Sequence variation in an antibody Fv directed at a Hint domain protein

The target is a Hedgehog/Intein (Hint) domain-containing protein.

Target sequence (residues cited without a prefix): MPIPDIFQDHHNGLTGPICGGFDVTPDDGSDLAAMTRGVMVSSAGDVAVVLKNGDAIILPGLAPGVIYPVRVARVLATGTTAAGIKGLI

Starting Fv (heavy chain H: and light chain L:, each numbered sequentially): VH: EVQLVQSGAEVKKPGASVKVSCKASGYTRSYQRDHWVRQAPGQGLEWIGGIVRALGTAYYRRKFQGRVTMTADTSTSTVYMELSSLRSEDTAVYYCARDWENDESPRSVIYYWGQGTLVTVSS VL: DVQVTQSPSSLSASVGDRVTITCRSSQSVSSSNGFNTLSWYLHKPGKAPQLLIYDASTRASGVPDRFSGSGSGTDFTLTISSLQPEDFATYYCLQDRHKPHTFGQGTKVEIK

Co-folded model of the target and the binder:
């Protein structure tokens, strides 16, 4: 039997709980499979990103075990030193 | 429309350095990469490295690591490649190139090319 | 480094011939969003390279219909359906999924 979702009729806004995720392989030339609501890393370091609005920045010193609430379109390989990057949606 | 215009030909002696400029006109997104590619006489195209202009971060092919520096000046829309400790085998035409993508493309592709800059290294 | 091997290294052909050039990558060039990040370029002496095909099979703007690309993963083909006088040039494939980005060694198409 499927697990019931008693919140099925509520809208999940951008600040709502993370409901999905995927592994990120950094790629300078390609967008992620989906726009994120958050990112995490397994190994500490910088994550170079293109945000939803097109700005490119380095997210400095991301730590494992933390959910960073950012809307990321692309994770760049050039400038990224963190590893085990997860995109959260 | 983007156009890339490179600095003129250079003649250098072994051990010297060369700095090639590449000025862009037209609209481009700051996170797109600029690339440098060379072709030595009788050889194919060889990718040297690239720079993400907005971040100032660069990646260099291993054989050039330590001898090449790529920089960008966003105020003049110009990128530079400097190659030091020149050798005769560095004689080549050096091209700058730039990514293209549009709002509907989830991907950058190398599309715009400069006219090339001949660098001759001879004793 | 990802090795990219073109075949043949050169060929001789006449105007009107069908020409097929292959490109093999030592690793898959599929991106995380499913595109095959393999491009084809035409290069003539004294000119800048010109993009013909990107994402394995998409023609760049202004490229004639006689040029087509196919393939996925590691094996790719450029086809010129009816060779024209202006098509005598050297052709390169480029993978840009992995760093360093790597060109094939080139295929010179010469007039017979």

All structures and effects on binding are computed from a model's assessment of the interface, not measured.

Round 1. For the binder carrying H:Leu55Glu, H:Thr57Ser and H:Ser108Asp, predicted association is disfavored relative to the incumbent, here the starting design. Originally, H:Leu55 lies against Ala56, Ile57 and Ile58, H:Thr57 meets Thr78 and Gly79, and H:Ser108 hydrogen-bonds to Gly29 and Arg74. The variant cannot be placed reliably, although a carboxylate plausibly suits that hydrophobic strand poorly.

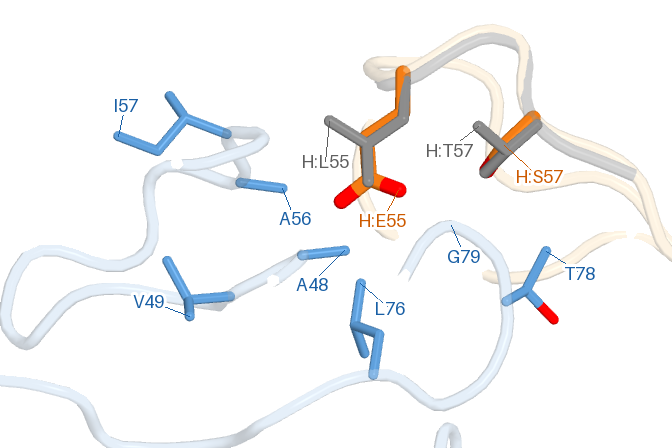
H:Leu55Glu and H:Thr57Ser are overlaid on the incumbent's pose near Ala56, Ile57 and Thr78, with old side chains gray, new ones orange and target residues blue. Here and below, any dashes link polar atoms that lie close in one sampled model; the text counts only contacts that most of the models share.

Round 2. Calculations indicate that H:Arg33His, H:Ala58Asn and L:Ser32Phe disfavor complex formation. In the incumbent, H:Arg33 rests on Asp28, while the other two residues only graze the target. The variant's binding geometry is uncertain, so contacts cannot explain the decline.

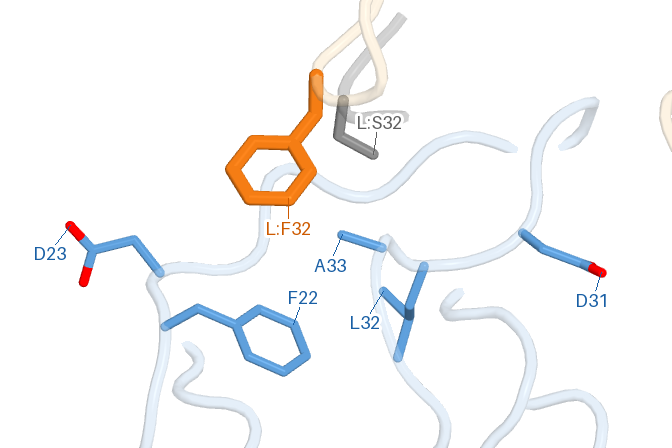
L:Ser32Phe is overlaid on the incumbent's pose near Asp31, Leu32 and Ala33.

Round 3. H:Arg107Asp is predicted to be unfavorable for binding. This CDR-H3 arginine lies against Ser30, and no dependable pose emerges with aspartate. The neighboring Asp27, Asp28 and Asp31 may repel an added negative charge.

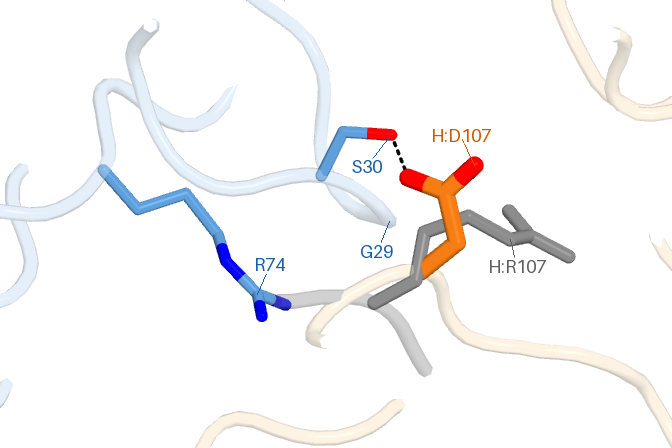
H:Arg107Asp is shown with Gly29, Ser30 and Arg74.

Round 4. If the binder takes on H:Tyr59Asn, L:Ser32Arg and L:Arg97Thr, its engagement is expected to be preserved. H:Asn59 gains a hydrogen bond to Thr78, and L:Arg32 reaches Thr25 and bonds to the Asp23 backbone, but the salt bridge from L:Arg97 to Asp27 disappears. Gains and losses may cancel, and the incumbent stays.

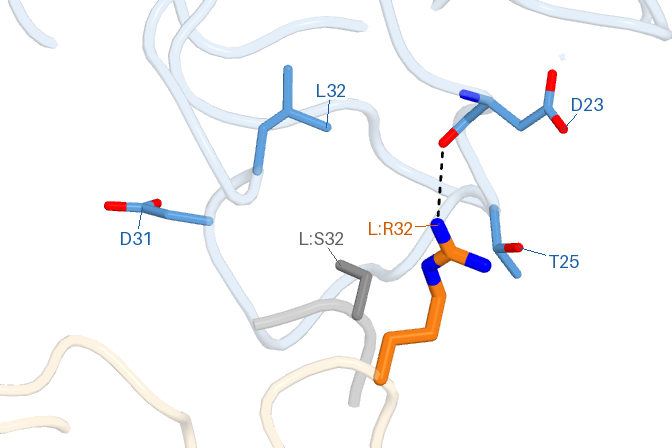
L:Ser32Arg is shown with Asp23 and Thr25.

Round 5. With H:Pro106Lys, the binder is predicted to bind far more strongly than the incumbent, which it replaces. Lysine keeps proline's contact with Asp31 and adds a hydrogen bond from its own backbone to Arg74. Removing the proline ring may let CDR-H3 settle more favorably, while the positive charge should complement the acidic target loop.

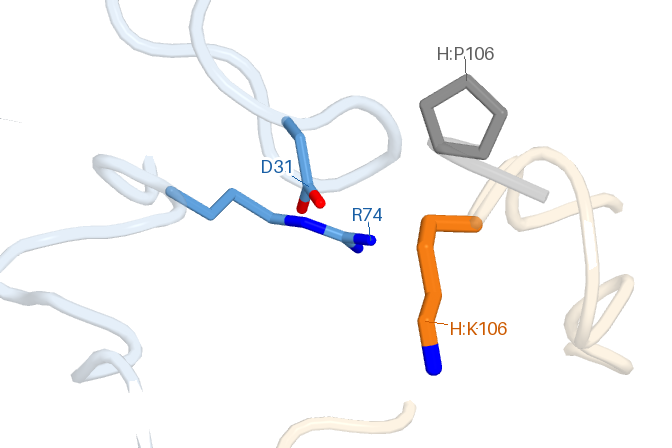
H:Pro106Lys is shown with Asp31 and Arg74.

Round 6. Following H:Tyr59Thr, H:Arg107Tyr and L:Asp96Glu, the modelled complex is far less stable. The incumbent's H:Arg107 hydrogen-bonds to Ser30 and the Gly29 backbone, whereas tyrosine merely brushes Gly29. H:Thr59 gains a bond to Thr78 as L:Lys99 loses one, and L:Glu96 makes no lasting contact. Losing the arginine is a plausible cause, though not isolated here.

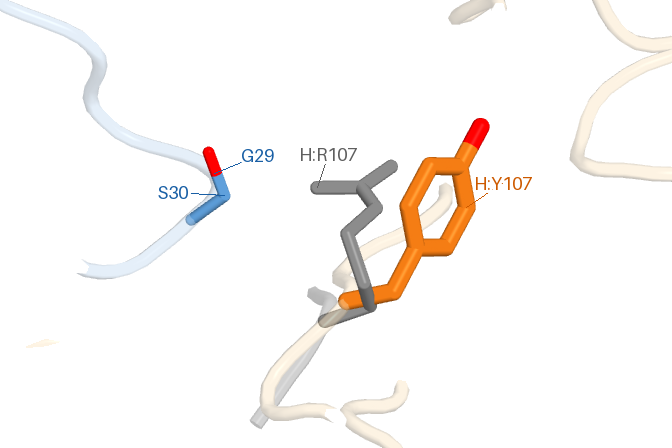
H:Arg107Tyr is shown with Gly29 and Ser30.

Round 7. For the binder carrying H:Tyr31Arg, H:Arg33Tyr and H:Ala58Leu, computed association is strongly disfavored. The edits replace the CDR-H1 side chains that cover Val50 and Asp28, and no reliable arrangement results. A charge beside nonpolar Val50 may be costly, as may removing one beside Asp28.

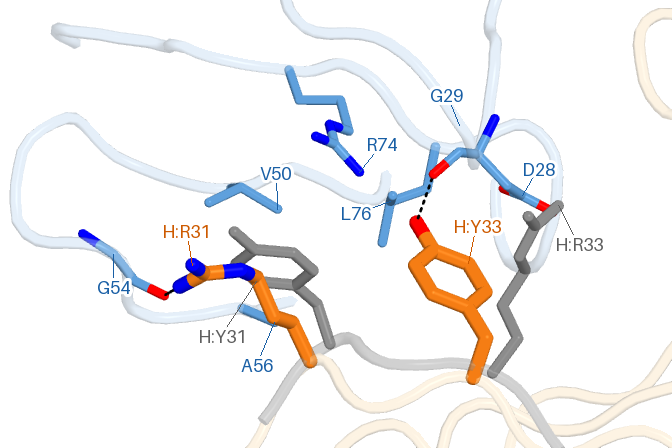
H:Tyr31Arg and H:Arg33Tyr are shown with Asp28 and Val50.

Round 8. Calculations indicate that H:Gly50Ser, L:Asn33Tyr and L:Lys99Arg are together neutral toward complex formation. L:Tyr33 turns glancing contacts into packing against Ser30, Leu32 and Ala33, while H:Ser50 has no steady partner. L:Arg99 retains lysine's salt bridge to Asp28 and hydrogen bond to Thr78, suggesting that either cation serves. L:Arg97 loses its bridge to Asp27, and the edits are not kept.

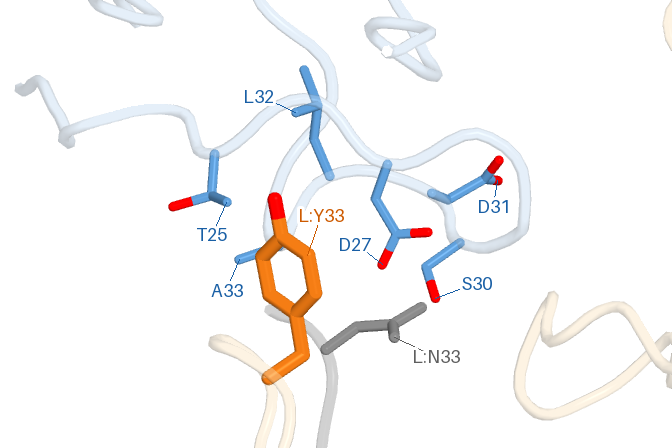
L:Asn33Tyr is shown with Ser30, Leu32 and Ala33.

Round 9. The combination of H:Asn102Gly, H:Lys106Arg and H:Ser108Gly is predicted to be highly unfavorable for binding. H:Asn102 has no stable contact, but H:Lys106 and H:Ser108 between them hold Gly29, Asp31 and Arg74. The variant's pose is unresolved; two added glycines may leave CDR-H3 too flexible.

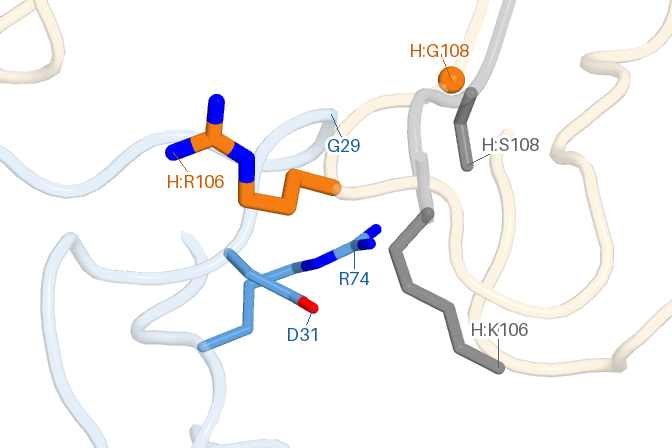
H:Lys106Arg and H:Ser108Gly are shown with Gly29, Asp31 and Arg74.

Round 10. If the binder takes on H:Arg107Gly, its engagement is expected to be severely impaired. Arginine's hydrogen bonds to Gly29 and Ser30 vanish. Neighboring H:Lys106 also loses its bond to Arg74 and exchanges its packing on Asp31 for a backbone hydrogen bond. This single edit suggests that the arginine both grips the target and organizes its own loop.

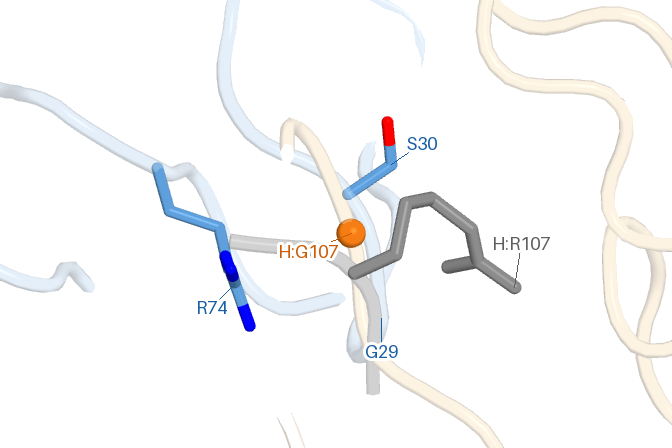
H:Arg107Gly is shown with Gly29, Ser30 and Arg74.

Round 11. With H:Tyr31Leu, H:Arg33Ser and H:Ser108Pro, the binder is predicted to bind far more weakly than the incumbent. The original residues contact Val50, Asp28 and Gly29, respectively, but their replacements cannot be located with confidence. Proline lacks an amide hydrogen and restricts the chain, which could disrupt backbone pairing with Gly29.

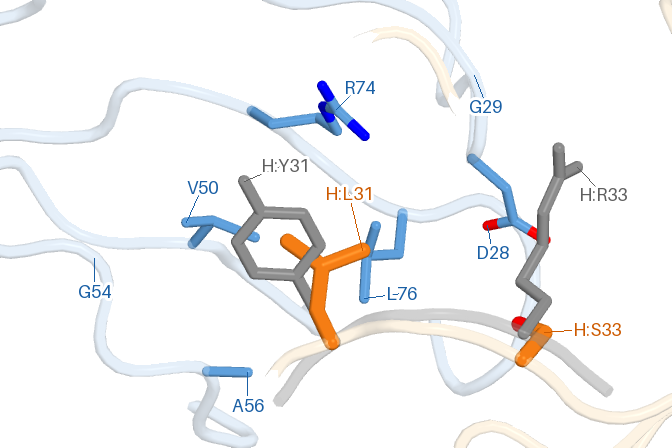
H:Tyr31Leu and H:Arg33Ser are shown with Asp28 and Val50.

Round 12. Following L:Asn33Asp, the modelled complex is less stable. This CDR-L1 asparagine lightly touches the stretch from Ser30 to Ala33, whereas aspartate makes no persistent contact, and H:Arg107 loses its bonds to Gly29 and Ser30. Because the side chain hardly changes size, repulsion from the acidic loop is a likely explanation.

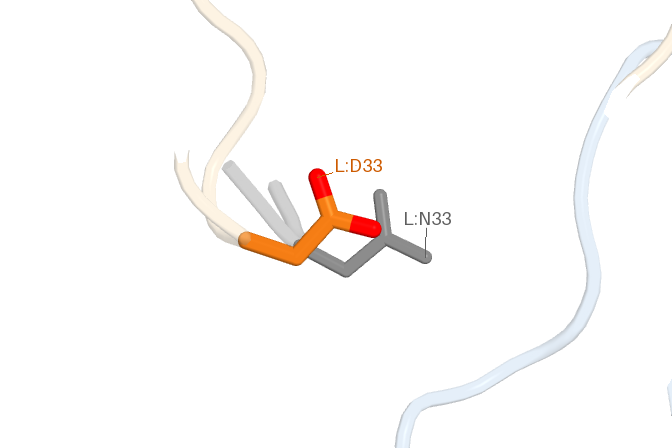
L:Asn33Asp is shown with the old binder overlaid on the new pose and no target residue close enough to draw.

Round 13. For the binder carrying H:Leu55Phe, H:Arg107Lys and L:Ser31Met, predicted association is disfavored. Phenylalanine extends leucine's contacts to Ala48 and Leu76, and methionine settles against Asp27. However, lysine does not reproduce the hydrogen bonds of H:Arg107, and L:Arg97 loses its salt bridge. Charge alone may be no substitute for the branched guanidinium group of H:Arg107.

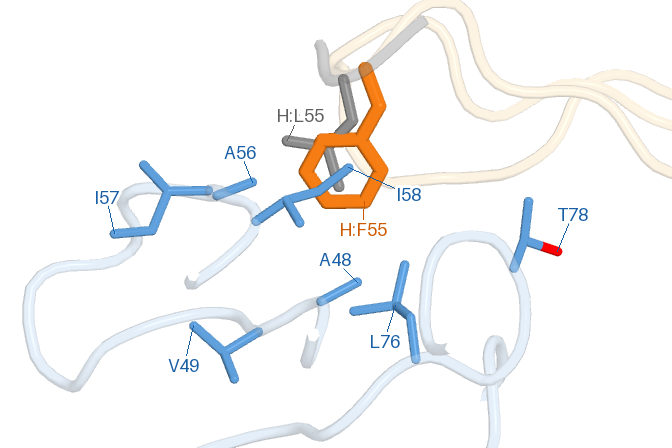
H:Leu55Phe is shown with Ala48, Ala56, Ile57, Ile58 and Leu76.

Round 14. Calculations indicate that H:Val52Asn, H:Tyr59Arg and H:Ser108Tyr strongly disfavor complex formation. In the incumbent, H:Val52 sits against Thr78, H:Tyr59 skims it, and H:Ser108 pairs with Gly29. Without a trustworthy pose for the variant, lost nonpolar packing and crowding near Gly29 remain conjectures.

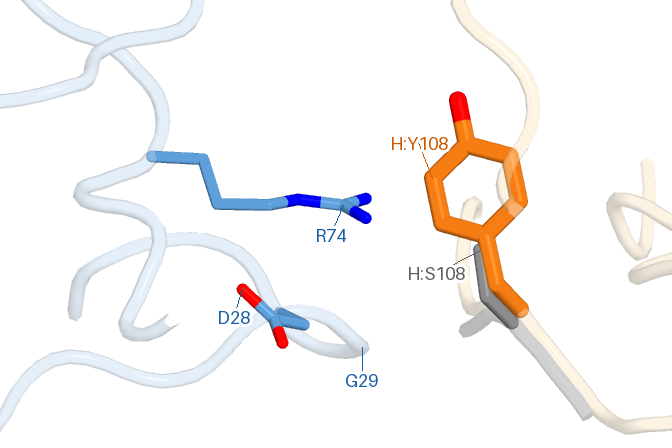
H:Ser108Tyr is overlaid on the incumbent's pose near Asp28, Gly29 and Arg74.

Round 15. Together, H:Arg33Pro, H:Thr57Ser and L:Thr37Tyr are predicted to be unfavorable for binding. Proline maintains contact with Asp28, and tyrosine gains a hydrogen bond to Asp27. Serine, lacking threonine's methyl group, keeps Thr78 but loses Gly79, while H:Arg107 releases Ser30. These losses may outweigh the new bond.

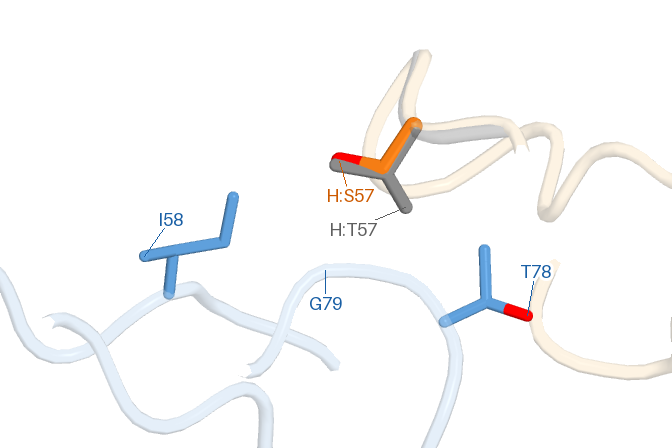
H:Thr57Ser is shown with Ile58, Thr78 and Gly79.

Round 16. If the binder takes on H:Arg33Thr, H:Val52Ile and H:Thr57Leu, its engagement is expected to be enhanced, and all three edits are carried forward. The longer H:Ile52 reaches Leu76 as well as Thr78, whereas H:Thr33 and H:Leu57 touch the target more lightly than their predecessors. Elsewhere, L:Ser32 gains hydrogen bonds to Thr25 and Asp27, and L:Lys99 loses its bond to Thr78. Added hydrophobic contact may contribute, but no edit is tested alone.

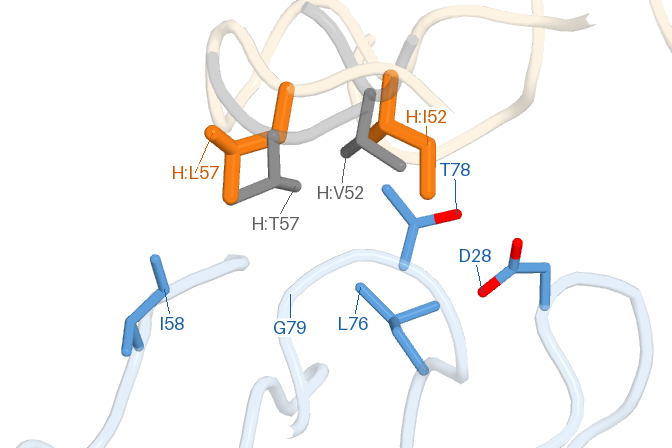
H:Thr57Leu and H:Val52Ile are shown with Leu76, Thr78 and Gly79.

Round 17. With H:Thr33Leu, H:Asp34Ser and L:Ser30Ile, the binder is predicted to bind about as strongly as the incumbent, which is retained. Leucine restores packing against Asp28, while the other two positions lack steady contacts before and after. H:Ser108 gains a bond to Arg74, perhaps offset by H:Glu101 approaching the like-charged Asp31.

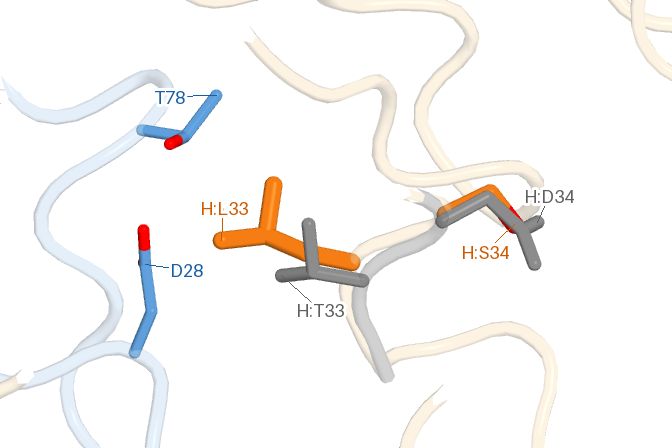
H:Thr33Leu and H:Asp34Ser are shown with Asp28 and Thr78.

Round 18. Following H:Gln32Leu, H:Leu57Thr and L:Ser31Asn, the modelled complex is more stable, and this variant becomes the incumbent. The restored H:Thr57 fits against Thr78 and Gly79 and hydrogen-bonds to the Thr78 backbone. L:Asn31 bonds to Ser30, while H:Leu32 only grazes Arg74. L:Asn33 and L:Lys99 regain bonds to Asp31 and Thr78, although H:Lys106 and L:Ser32 lose theirs to Asp31 and Thr25. Better polar pairing may explain the joint gain.

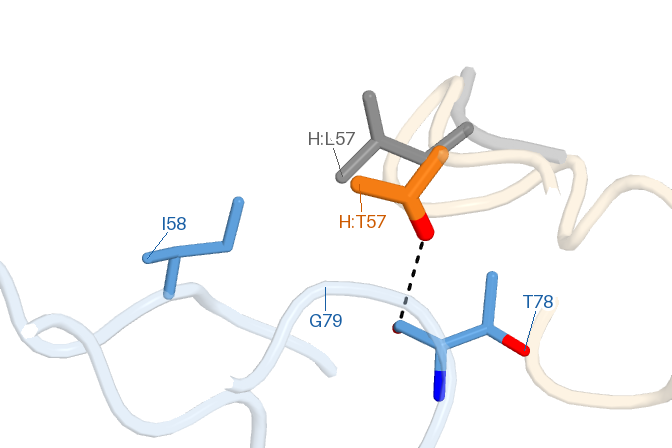
H:Leu57Thr is shown with Ile58, Thr78 and Gly79.

The best design overall is that of round 18, which is predicted to bind far better than the start. It carries H:Gln32Leu, H:Arg33Thr, H:Val52Ile, H:Pro106Lys and L:Ser31Asn.

Final sequence: VH: EVQLVQSGAEVKKPGASVKVSCKASGYTRSYLTDHWVRQAPGQGLEWIGGIIRALGTAYYRRKFQGRVTMTADTSTSTVYMELSSLRSEDTAVYYCARDWENDESKRSVIYYWGQGTLVTVSS VL: DVQVTQSPSSLSASVGDRVTITCRSSQSVSNSNGFNTLSWYLHKPGKAPQLLIYDASTRASGVPDRFSGSGSGTDFTLTISSLQPEDFATYYCLQDRHKPHTFGQGTKVEIK

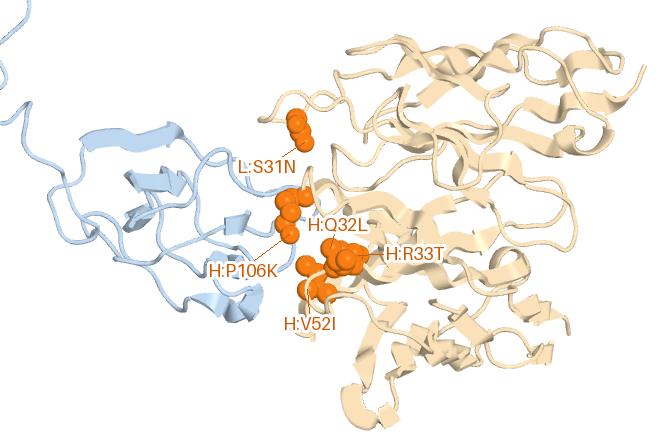
The final complex is shown with the target pale blue, the binder pale orange and side chains that differ from the start as orange spheres.

The predictions favor a binder that meets the acidic loop from Asp27 to Asp31 with cations and neutral hydrogen-bonding groups. Single edits support lysine over proline at H:106, arginine at H:107 and asparagine over aspartate at L:33. Around these, a small H:Ser108 pairs with Gly29, L:Asn31 bonds to Ser30, lysine or arginine at L:99 bridges to Asp28, and H:Glu101 pairs with Arg74.

On the adjoining surface, where the evidence comes from combined edits, the favored design places aromatic H:Tyr31 on Val50, aliphatic H:Leu55 along Ala56 to Ile58, H:Ile52 against Leu76 and Thr78, and H:Thr57 beside Thr78 and Gly79. The predictions argue against new carboxylates facing the acidic loop, against extra packing gained at the expense of H:Arg107's hydrogen bonds and, less directly, against replacing H:Ser108 or putting charges on the hydrophobic strands.